The target is a MEKHLA domain-containing protein from a Gammaproteobacteria bacterium.

Target sequence: MTSDVLHLCPGDKNNYLSGHIRLLRDSYKTLTGKDIVNDALNDIQTAKVIYYSTSIVLSHDTQSDPILNYANQAGLELFNMEWEQMLTTPSRLTAESMEQEERQRLLDKVSTQGYIDDYSGVRITTKGRRFKIERATVWNLVDPSGVYKGQAAMFSDYTYLD

Starting nanobody, numbered sequentially along the chain: QVQLVESGGGSVQAGGSLRLSCAASGYTLSRSLVAWFRQAPGKGDERVAVIAVKYGNTNYADSVKGRFTISQDNAKNTVYLQMNSLKPEDTALYYCASRRRTGRGEYEVNWGQGTQVTVSS

Predicted complex (target, then binder):
């Protein structure tokens, strides 16, 4: 059985990781009531659109110190990460320390609703460049059996902080 | 042509230690992501540990953190898994895999055959 850490960068040969993207899409729809992409697209078309989207999409696994397991092309470019590097990067290393109040608000909302769609916070690239994201959606990834599979984030708005 | 070979498995009592080796031939591990996996009876595969020396990253499954250590000896083209404080729940077939860049944007995954670890009470 192949682990996330062995996934090759999304492309035609692996159908843009459409299985993982189905998890993202289905969880997003279930939790928010909204379609992450045009609902007429099949799984592979959806995965390709998300990979090449100008919106940043990231996800991480279920470990106590979660490790990133997906980033679309825009996410890799924004964070200055290679695909292989992303697969071994703890999610906490992409973020500046969260303010105590904002962290608690995120945890409360995600715990009760499974998502938050108005998150803002400071992120850090692998080169140490800081930027603030706005109006990010963070949602739990839950399979059809109700098993937690990690968490995803999507955003389009950000501003460099120097 | 390209090959990964595990060794160092065996039987040990709970609380004991083993060191597994994953040796590569036909390519160089120094720029590869290398991972150890295990398959326990009646369970799915588990990623145990990952090393990516190129990026300075090591990661461990929660179940083994603090007990297992992954390391790489590039002169021997070998990755090790030092397993301490072994528990019966660690009984599994342990196998390694690596990702190797084979061209621009191209990668290959190579798998070992595995080495059995059995931990008795």
């Amino acid at each position: 059985m192949t682990s996330d850490v062995l996934h090759l960068c999304p492309g035609d040969k692996n159908n843009y990781l459409s299985g993982h993207i189905r998890l993202l899409r289905d969880s997003y729809k279930t939790l928010t009531g909204k379609d992450i992409v045009n609902d007429a697209l099949n799984d592979i078309q959806t995965a390709k659109v998300i990979y090449y989207s100008t919106s940043i999409v990231l996800s991480h696994d279920t470990q106590s110190d979660p490790i990133l397991n997906y980033a679309n092309q825009a996410g890799l470019e924004l964070f200055n990460m290679e695909w292989e590097q992303m697969l071994t990067t703890p999610s906490r290393l992409t973020a500046e320390s969260m303010e105590q109040e904002e962290r608690q608000r995120l945890l409360d909302k995600v715990s009760t609703q499974g998502y938050i769609d108005d998150y803002s916070g400071v992120r850090i690239t692998t080169k140490g460049r800081r930027f603030k994201i706005e109006r990010a959606t963070v949602w739990n990834l839950v399979d059809p059996s109700g098993v937690y599979k990690g968490q995803a984030a999507m955003f389009s708005d950000y501003t460099y902080l120097d | 042509q390209v090959q990964l070979v595990e060794s160092g498995g065996g039987s040990v009592q709970a609380g004991g230690s083993l060191r597994l080796s994953c040796a590569a031939s036909g390519y160089t591990l120094s720029r590869s992501l290398v991972a150890w996996f295990r398959q326990a009876p009646g369970k799915g595969d588990e990623r145990v540990a990952v090393i990516a020396v190129k990026y300075g990253n090591t990661n461990y499954a929660d179940s083994v953190k603090g007990r297992f250590t992954i390391s790489q000896d590039n002169a021997k083209n070998t990755v090790y898994l030092q397993m301490n404080s072994l528990k019966p729940e660690d009984t599994a077939l342990y196998y390694c895999a690596s990702r190797r860049r084979t061209g621009r944007g191209e990668y290959e995954v190579n798998w070992g055959q595995g080495t059995q670890v059995t931990v008795s009470s």

All structures and binding effects here were predicted from computer models of the interface, and none was measured.

The first design, T58S+R104Y+G105S, came out far behind the starting nanobody in the prediction. None of the original binder residues, Thr58 in CDR2 or Arg104 and Gly105 in CDR3, had a stable contact with the target. The variant could not be placed reliably, so contacts did not explain the drop. The starting sequence remained the template, the best design so far and the base for further replacements.

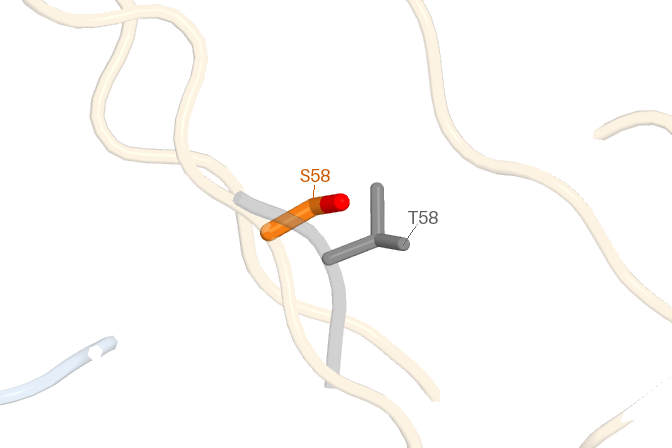
The binder's T58S replacement, with the old side chain in gray and the new one in orange; target residues, blue in close-ups, are too distant to appear here. Only one of the repeated predictions is pictured each time, with dashes for its possible hydrogen bonds; the text counts only contacts that most of the models share.

Y55F+R104Y+E106D also fell far behind in the prediction. In the template, binder Tyr55 lay against target Glu82, Glu84 and Gln85 and hydrogen-bonded to Glu82, while binder Glu106 formed a salt bridge with target Lys13. Phenylalanine lacks tyrosine's hydroxyl, and aspartate has less reach than glutamate, so both polar links may have suffered. No dependable binding arrangement emerged to test that idea.

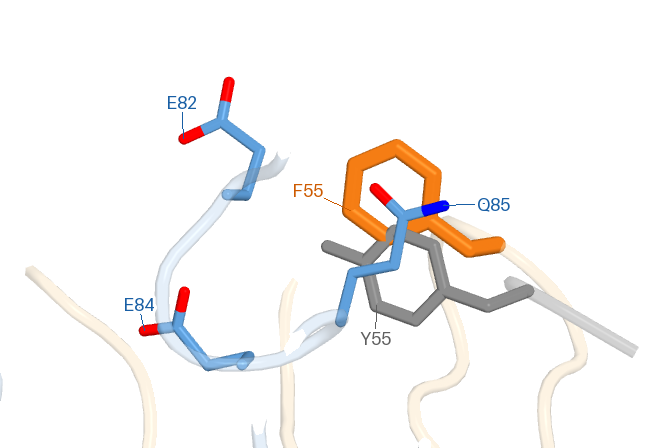
Y55F on the binder, beside target Glu82, Glu84 and Gln85.

With L33M+A35Q+Y55L, the prediction put the design well behind the template. In CDR1, Leu33 had rested against target Val5, Glu84 and Thr88, and Ala35 had just grazed target Val5. A larger, polar glutamine may fit poorly beside that valine, and leucine at binder position 55 could not supply the hydrogen bond to target Glu82. The modelled complex was too uncertain to show what the new side chains did.

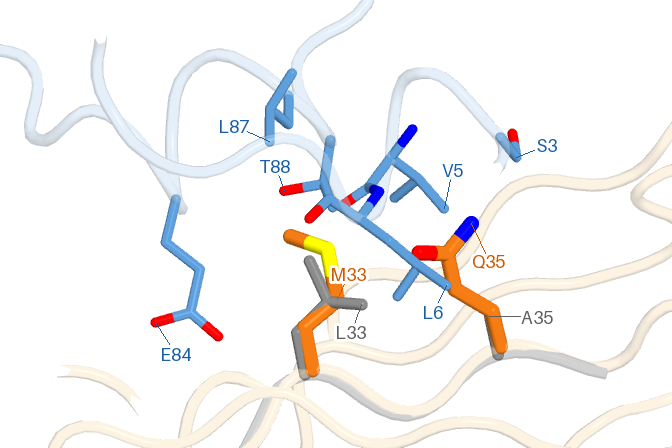
L33M+A35Q overlaid on the template's pose, near target Val5, Leu6, Glu84, Leu87 and Thr88.

Y55L+A97L+R99W trailed the template by a wide predicted margin. Binder Arg99 in CDR3 had made a salt bridge with target Glu84, and binder Ala97 had lightly brushed target Leu6. The replacements removed that positive charge and the Tyr55 hydroxyl while adding considerable bulk to CDR3. Crowding was one possible cause, although this design also lacked a convincing position on the target.

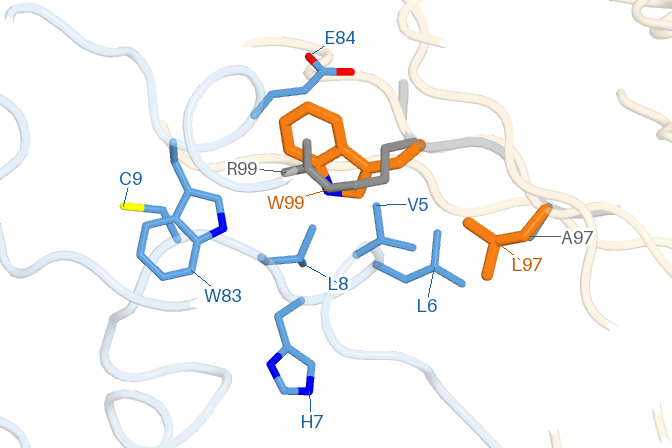
A97L+R99W superimposed on the template's pose, with target Val5 through Cys9, Trp83 and Glu84.

R99A+G105S+E106D came out ahead in the prediction. Shrinking binder Arg99 to alanine exchanged its salt bridge with target Glu84 for a small nonpolar contact with target Leu8. Binder Ser105 added a hydrogen bond to the backbone of target Pro10, where glycine had made no lasting contact. Binder Asp106 kept the salt bridge with target Lys13, showing that the shorter acid could reach after all.

Contacts shifted outside CDR3 too. Binder Asn59 gained a hydrogen bond to the backbone of target Leu87, and binder Val50 settled against target Thr88, while binder Tyr55 lost its hydrogen bond to target Glu82. The nanobody seemed to have found a better overall fit, though no single replacement could be credited. All three were carried forward in the new template.

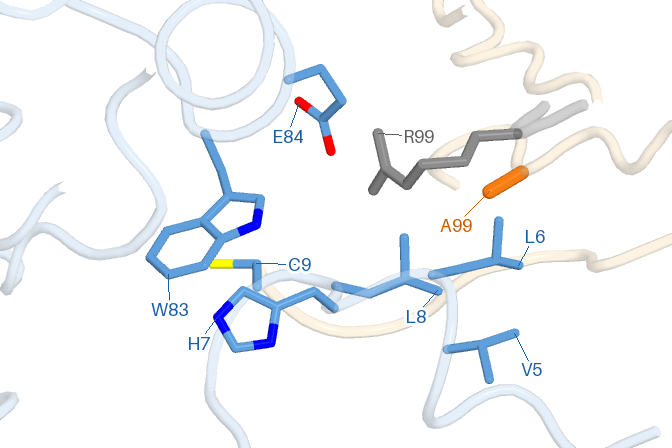
R99A on the binder, among target residues including Leu6, Leu8, Trp83 and Glu84.

Against this template, R101L+R104N+Y107D landed far behind in the prediction. Binder Tyr107 had nestled among target Leu8, Cys9 and Glu84, hydrogen-bonding to Glu84 and the Cys9 backbone. Binder Arg101 had touched the same cysteine and formed a salt bridge with the same glutamate, whereas binder Arg104 only skimmed the cysteine. The variant gave no trustworthy complex. Plausibly, it was costly to remove an aromatic ring and a positive charge while putting an acid near target Glu84.

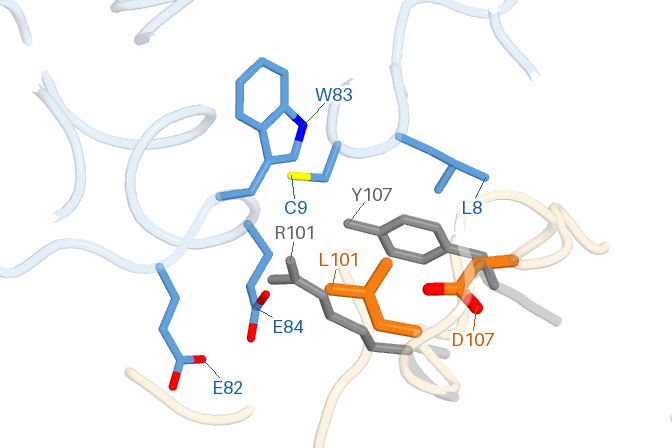
R101L+Y107D on the binder, with target Leu8, Cys9, Glu82, Trp83 and Glu84.

The prediction for Y55P+N57Y+R104I left it a long way behind as well. Binder Tyr55 had leaned on target Glu82 and Gln85, and proline kept neither contact. The new binder Tyr57 did reach target Gln85, which asparagine had only brushed, and binder Ile104 stayed as marginal as the arginine. Losing the ring at position 55, or restricting the CDR2 backbone with proline, may have outweighed the new packing.

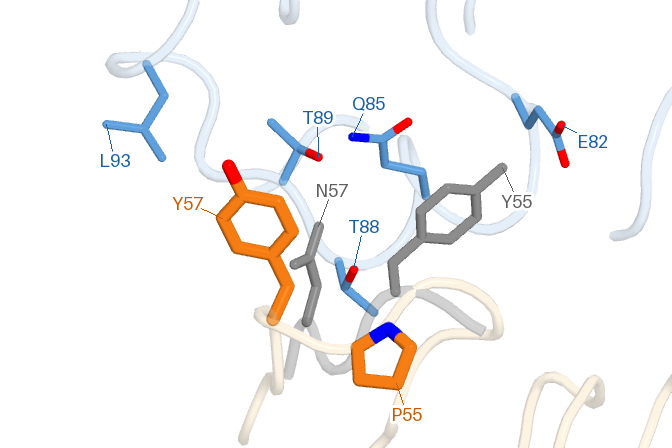
Y55P+N57Y on the binder, near target Glu82, Gln85, Thr88 and Thr89.

V53S+Y55F+R104Y came out about level with the template in the prediction and was not kept. Binder Phe55 covered target Glu82 and Gln85 just as tyrosine had, suggesting that the hydroxyl was dispensable in this background. Binder position 53 stayed out of steady contact, and Tyr104 merely grazed target Cys9. Elsewhere, binder Asn59 switched its hydrogen bond from the backbone of target Leu87 to target Gln63.

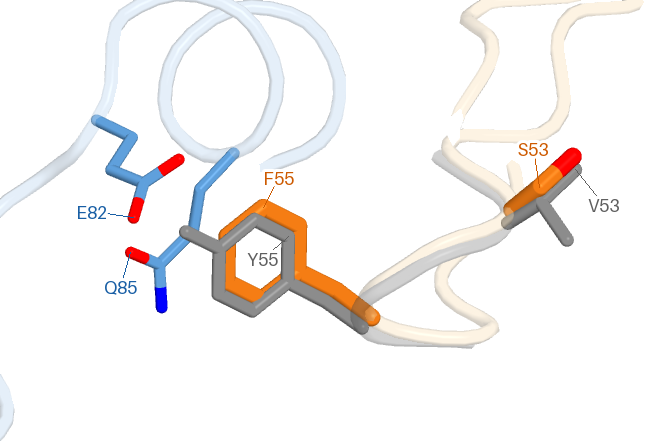
V53S+Y55F on the binder, shown with target Glu82 and Gln85.

V50T+A99Y finished neither ahead nor behind in the prediction, leaving the template unchanged. Binder Tyr99 reached target Leu6 as well as Leu8, but binder Phe37, Ala97 and Val109 all lost their packing against that Leu6. The more polar Thr50 also had a looser contact with target Thr88 than valine had. The large ring appeared to redistribute the packing around the target's leucines without improving it.

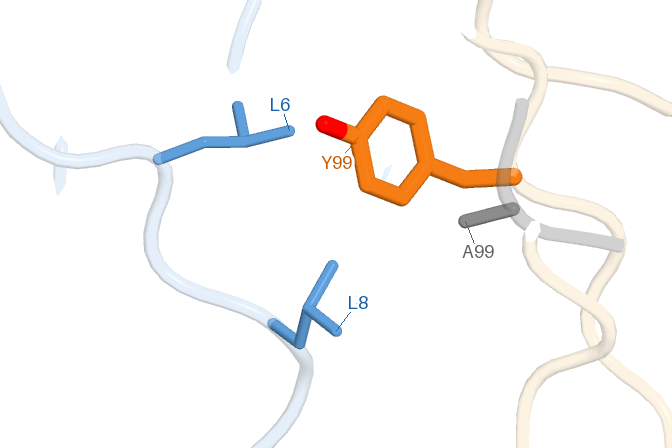
A99Y on the binder, next to target Leu6 and Leu8.

For N59Y+R104V, the prediction was roughly a tie, and the template again stayed. Binder Tyr59 preserved the contact with target Ile67 and traded asparagine's hydrogen bond to the target Leu87 backbone for packing and a hydrogen bond at target Gln63. The backbone of binder Tyr60 also bonded to that glutamine, while binder Val104 remained at the fringe of target Cys9. Position 59 apparently had two comparable ways to engage the target.

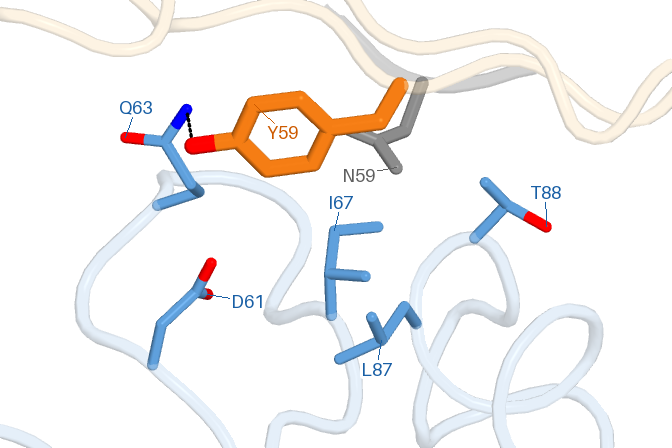
N59Y on the binder, with target Asp61, Gln63, Ile67, Leu87 and Thr88.

K54N+D106E+Y107W dropped far behind in the prediction. Binder Trp107 kept tyrosine's packing partners and added target Trp83, but lost the hydrogen bonds to target Glu84 and the Cys9 backbone. Binder Glu106 failed to hold the salt bridge with target Lys13, and binder position 54 had no stable contact before or after. Glutamate had made that bridge in the starting nanobody, so its length alone was an unlikely explanation. The bulkier tryptophan may have shifted CDR3, which would also fit binder Arg101 losing its packing against target Cys9.

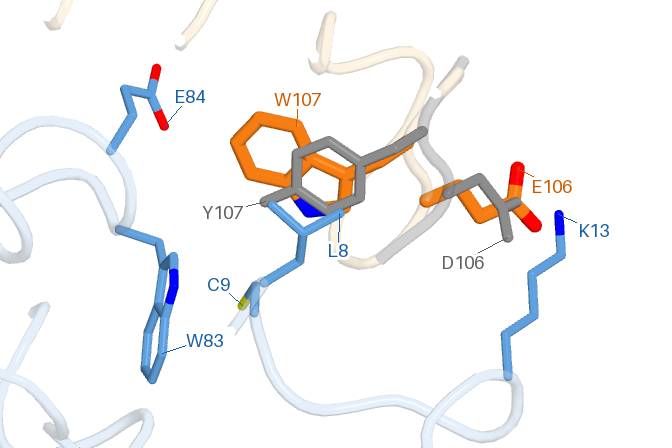
D106E+Y107W on the binder, alongside target Leu8, Cys9, Lys13, Trp83 and Glu84.

V53L+T58S+R104Y moved ahead in the prediction and became the template. Where binder Arg104 had only skimmed target Cys9, tyrosine lay against target Tyr51 and hydrogen-bonded to both it and target Gln73. A ring tipped with a hydroxyl suits such a partly aromatic, partly polar patch. Binder Leu53 made no steady contact, and Ser58, like the threonine before it, just brushed target Thr88.

The new contacts made Tyr104 a tempting explanation, but R104Y had already appeared in two designs that fell far behind and in one that tied without reaching this patch. Its value therefore seemed to depend on the surrounding sequence, in a way the contacts did not reveal.

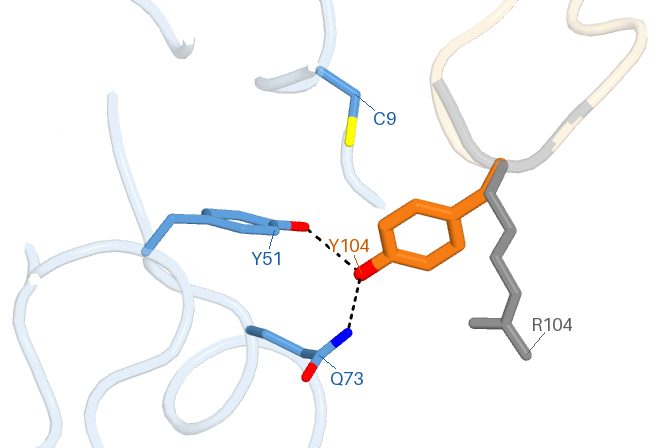
R104Y on the binder, with target Cys9, Tyr51 and Gln73.

A52N+Y104W+Y107V ended up far behind the updated template in the prediction. Binder Trp104 lost the contacts with target Tyr51 and Gln73. Binder Val107 scarcely reached target Leu8 and Glu84 and made none of tyrosine's hydrogen bonds, and nearby Ala99 and Arg101 lost packing too. In CDR2, Asn52 gained a hydrogen bond to the backbone of target Glu84 and closer contact with target Thr88, apparently too little to offset the losses in CDR3.

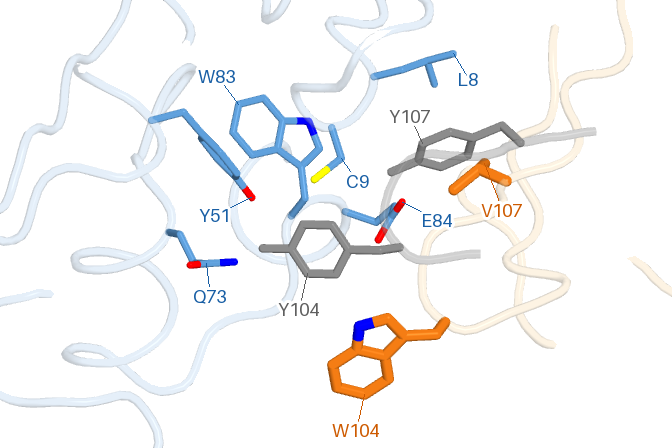
Y104W+Y107V on the binder, near target Leu8, Cys9, Tyr51, Gln73 and Glu84.

The prediction also placed A52I+N57L+V109T far behind. Binder Ile52 pressed against target Glu84 and Thr88, which alanine had only grazed, but binder Val50 lost its packing on Thr88 and binder Tyr55 came away from target Glu82 and Gln85. Binder Leu57 hardly met target Thr88, while Thr109 retained valine's contact with target Leu6. One reading is that extra bulk at position 52 pushed its CDR2 neighbours off the target, although the other replacements may have contributed.

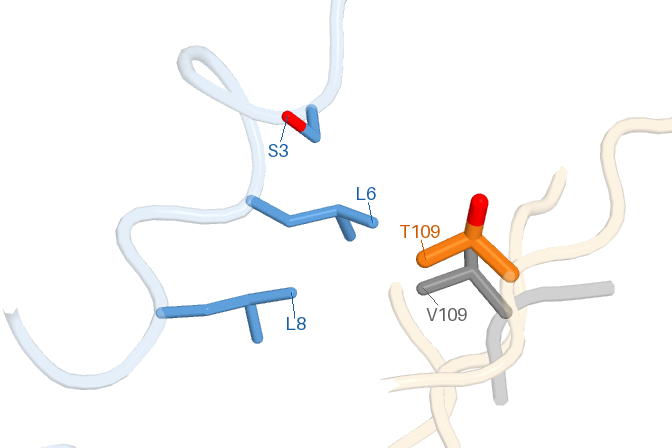
V109T on the binder, beside target Ser3, Leu6 and Leu8.

Y55F+N57T came out ahead in the prediction, and both replacements were kept. Binder Phe55 maintained the ring's contacts with target Glu82 and Gln85. Binder Thr57 formed a hydrogen bond with target Thr88, which the template's asparagine had touched only lightly. Binder Ala52 also drew closer to target Glu84, and the backbone of binder Asp62 bonded to target Gln63. A short hydroxyl side chain at position 57 plausibly helped, but T57 was never introduced alone.

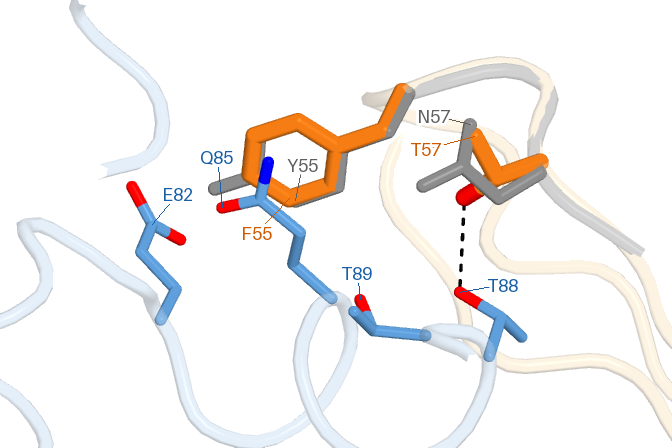
Y55F+N57T on the binder, with target Glu82, Gln85, Thr88 and Thr89.

That design was the best overall, far ahead of the starting nanobody in the prediction and with a confidently modelled interface. It carried V53L+Y55F+N57T+T58S+R99A+R104Y+G105S+E106D.

Final sequence: QVQLVESGGGSVQAGGSLRLSCAASGYTLSRSLVAWFRQAPGKGDERVAVIALKFGTSNYADSVKGRFTISQDNAKNTVYLQMNSLKPEDTALYYCASARRTGYSDYEVNWGQGTQVTVSS

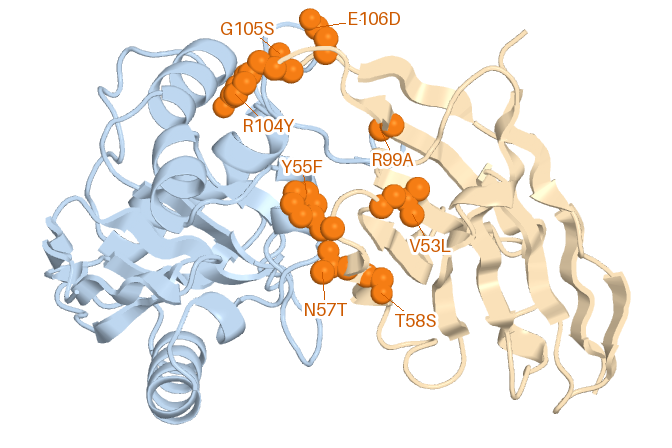
The whole final complex, with the target in pale blue, the binder in pale orange and the side chains that differ from the start as orange spheres.

Against this target, the predictions favored a CDR3 that combined packing with well-placed polar groups. Binder Tyr107 sat against target Leu8, Cys9 and Glu84, and binder Tyr104, in a suitable background, reached target Tyr51 and Gln73. Binder Arg101 and Asp106 supplied opposite charges for target Glu84 and Lys13, respectively. The target's nonpolar Val5, Leu6 and Leu8 were covered by the binder's small Ala97, Ala99 and Val109 together with framework Phe37 and Trp111.

In CDR2, they favored an aromatic ring at 55 over target Glu82 and Gln85, a small alanine at 52, and Val50 and Thr57 beside target Thr88. Binder Lys54 paired with target Glu82, while binder Asn59 and framework Asp62 extended the hydrogen bonding to target Leu87, Gln63 and Ser64.

The predictions argued against replacing binder Tyr107, putting tryptophan at 104, enlarging position 52 or removing the aromatic ring at 55, though each was tested only alongside other replacements. A larger side chain often won a contact of its own while its neighbours lost theirs, and the designs that came out ahead added hydrogen bonds while leaving most of the existing packing in place.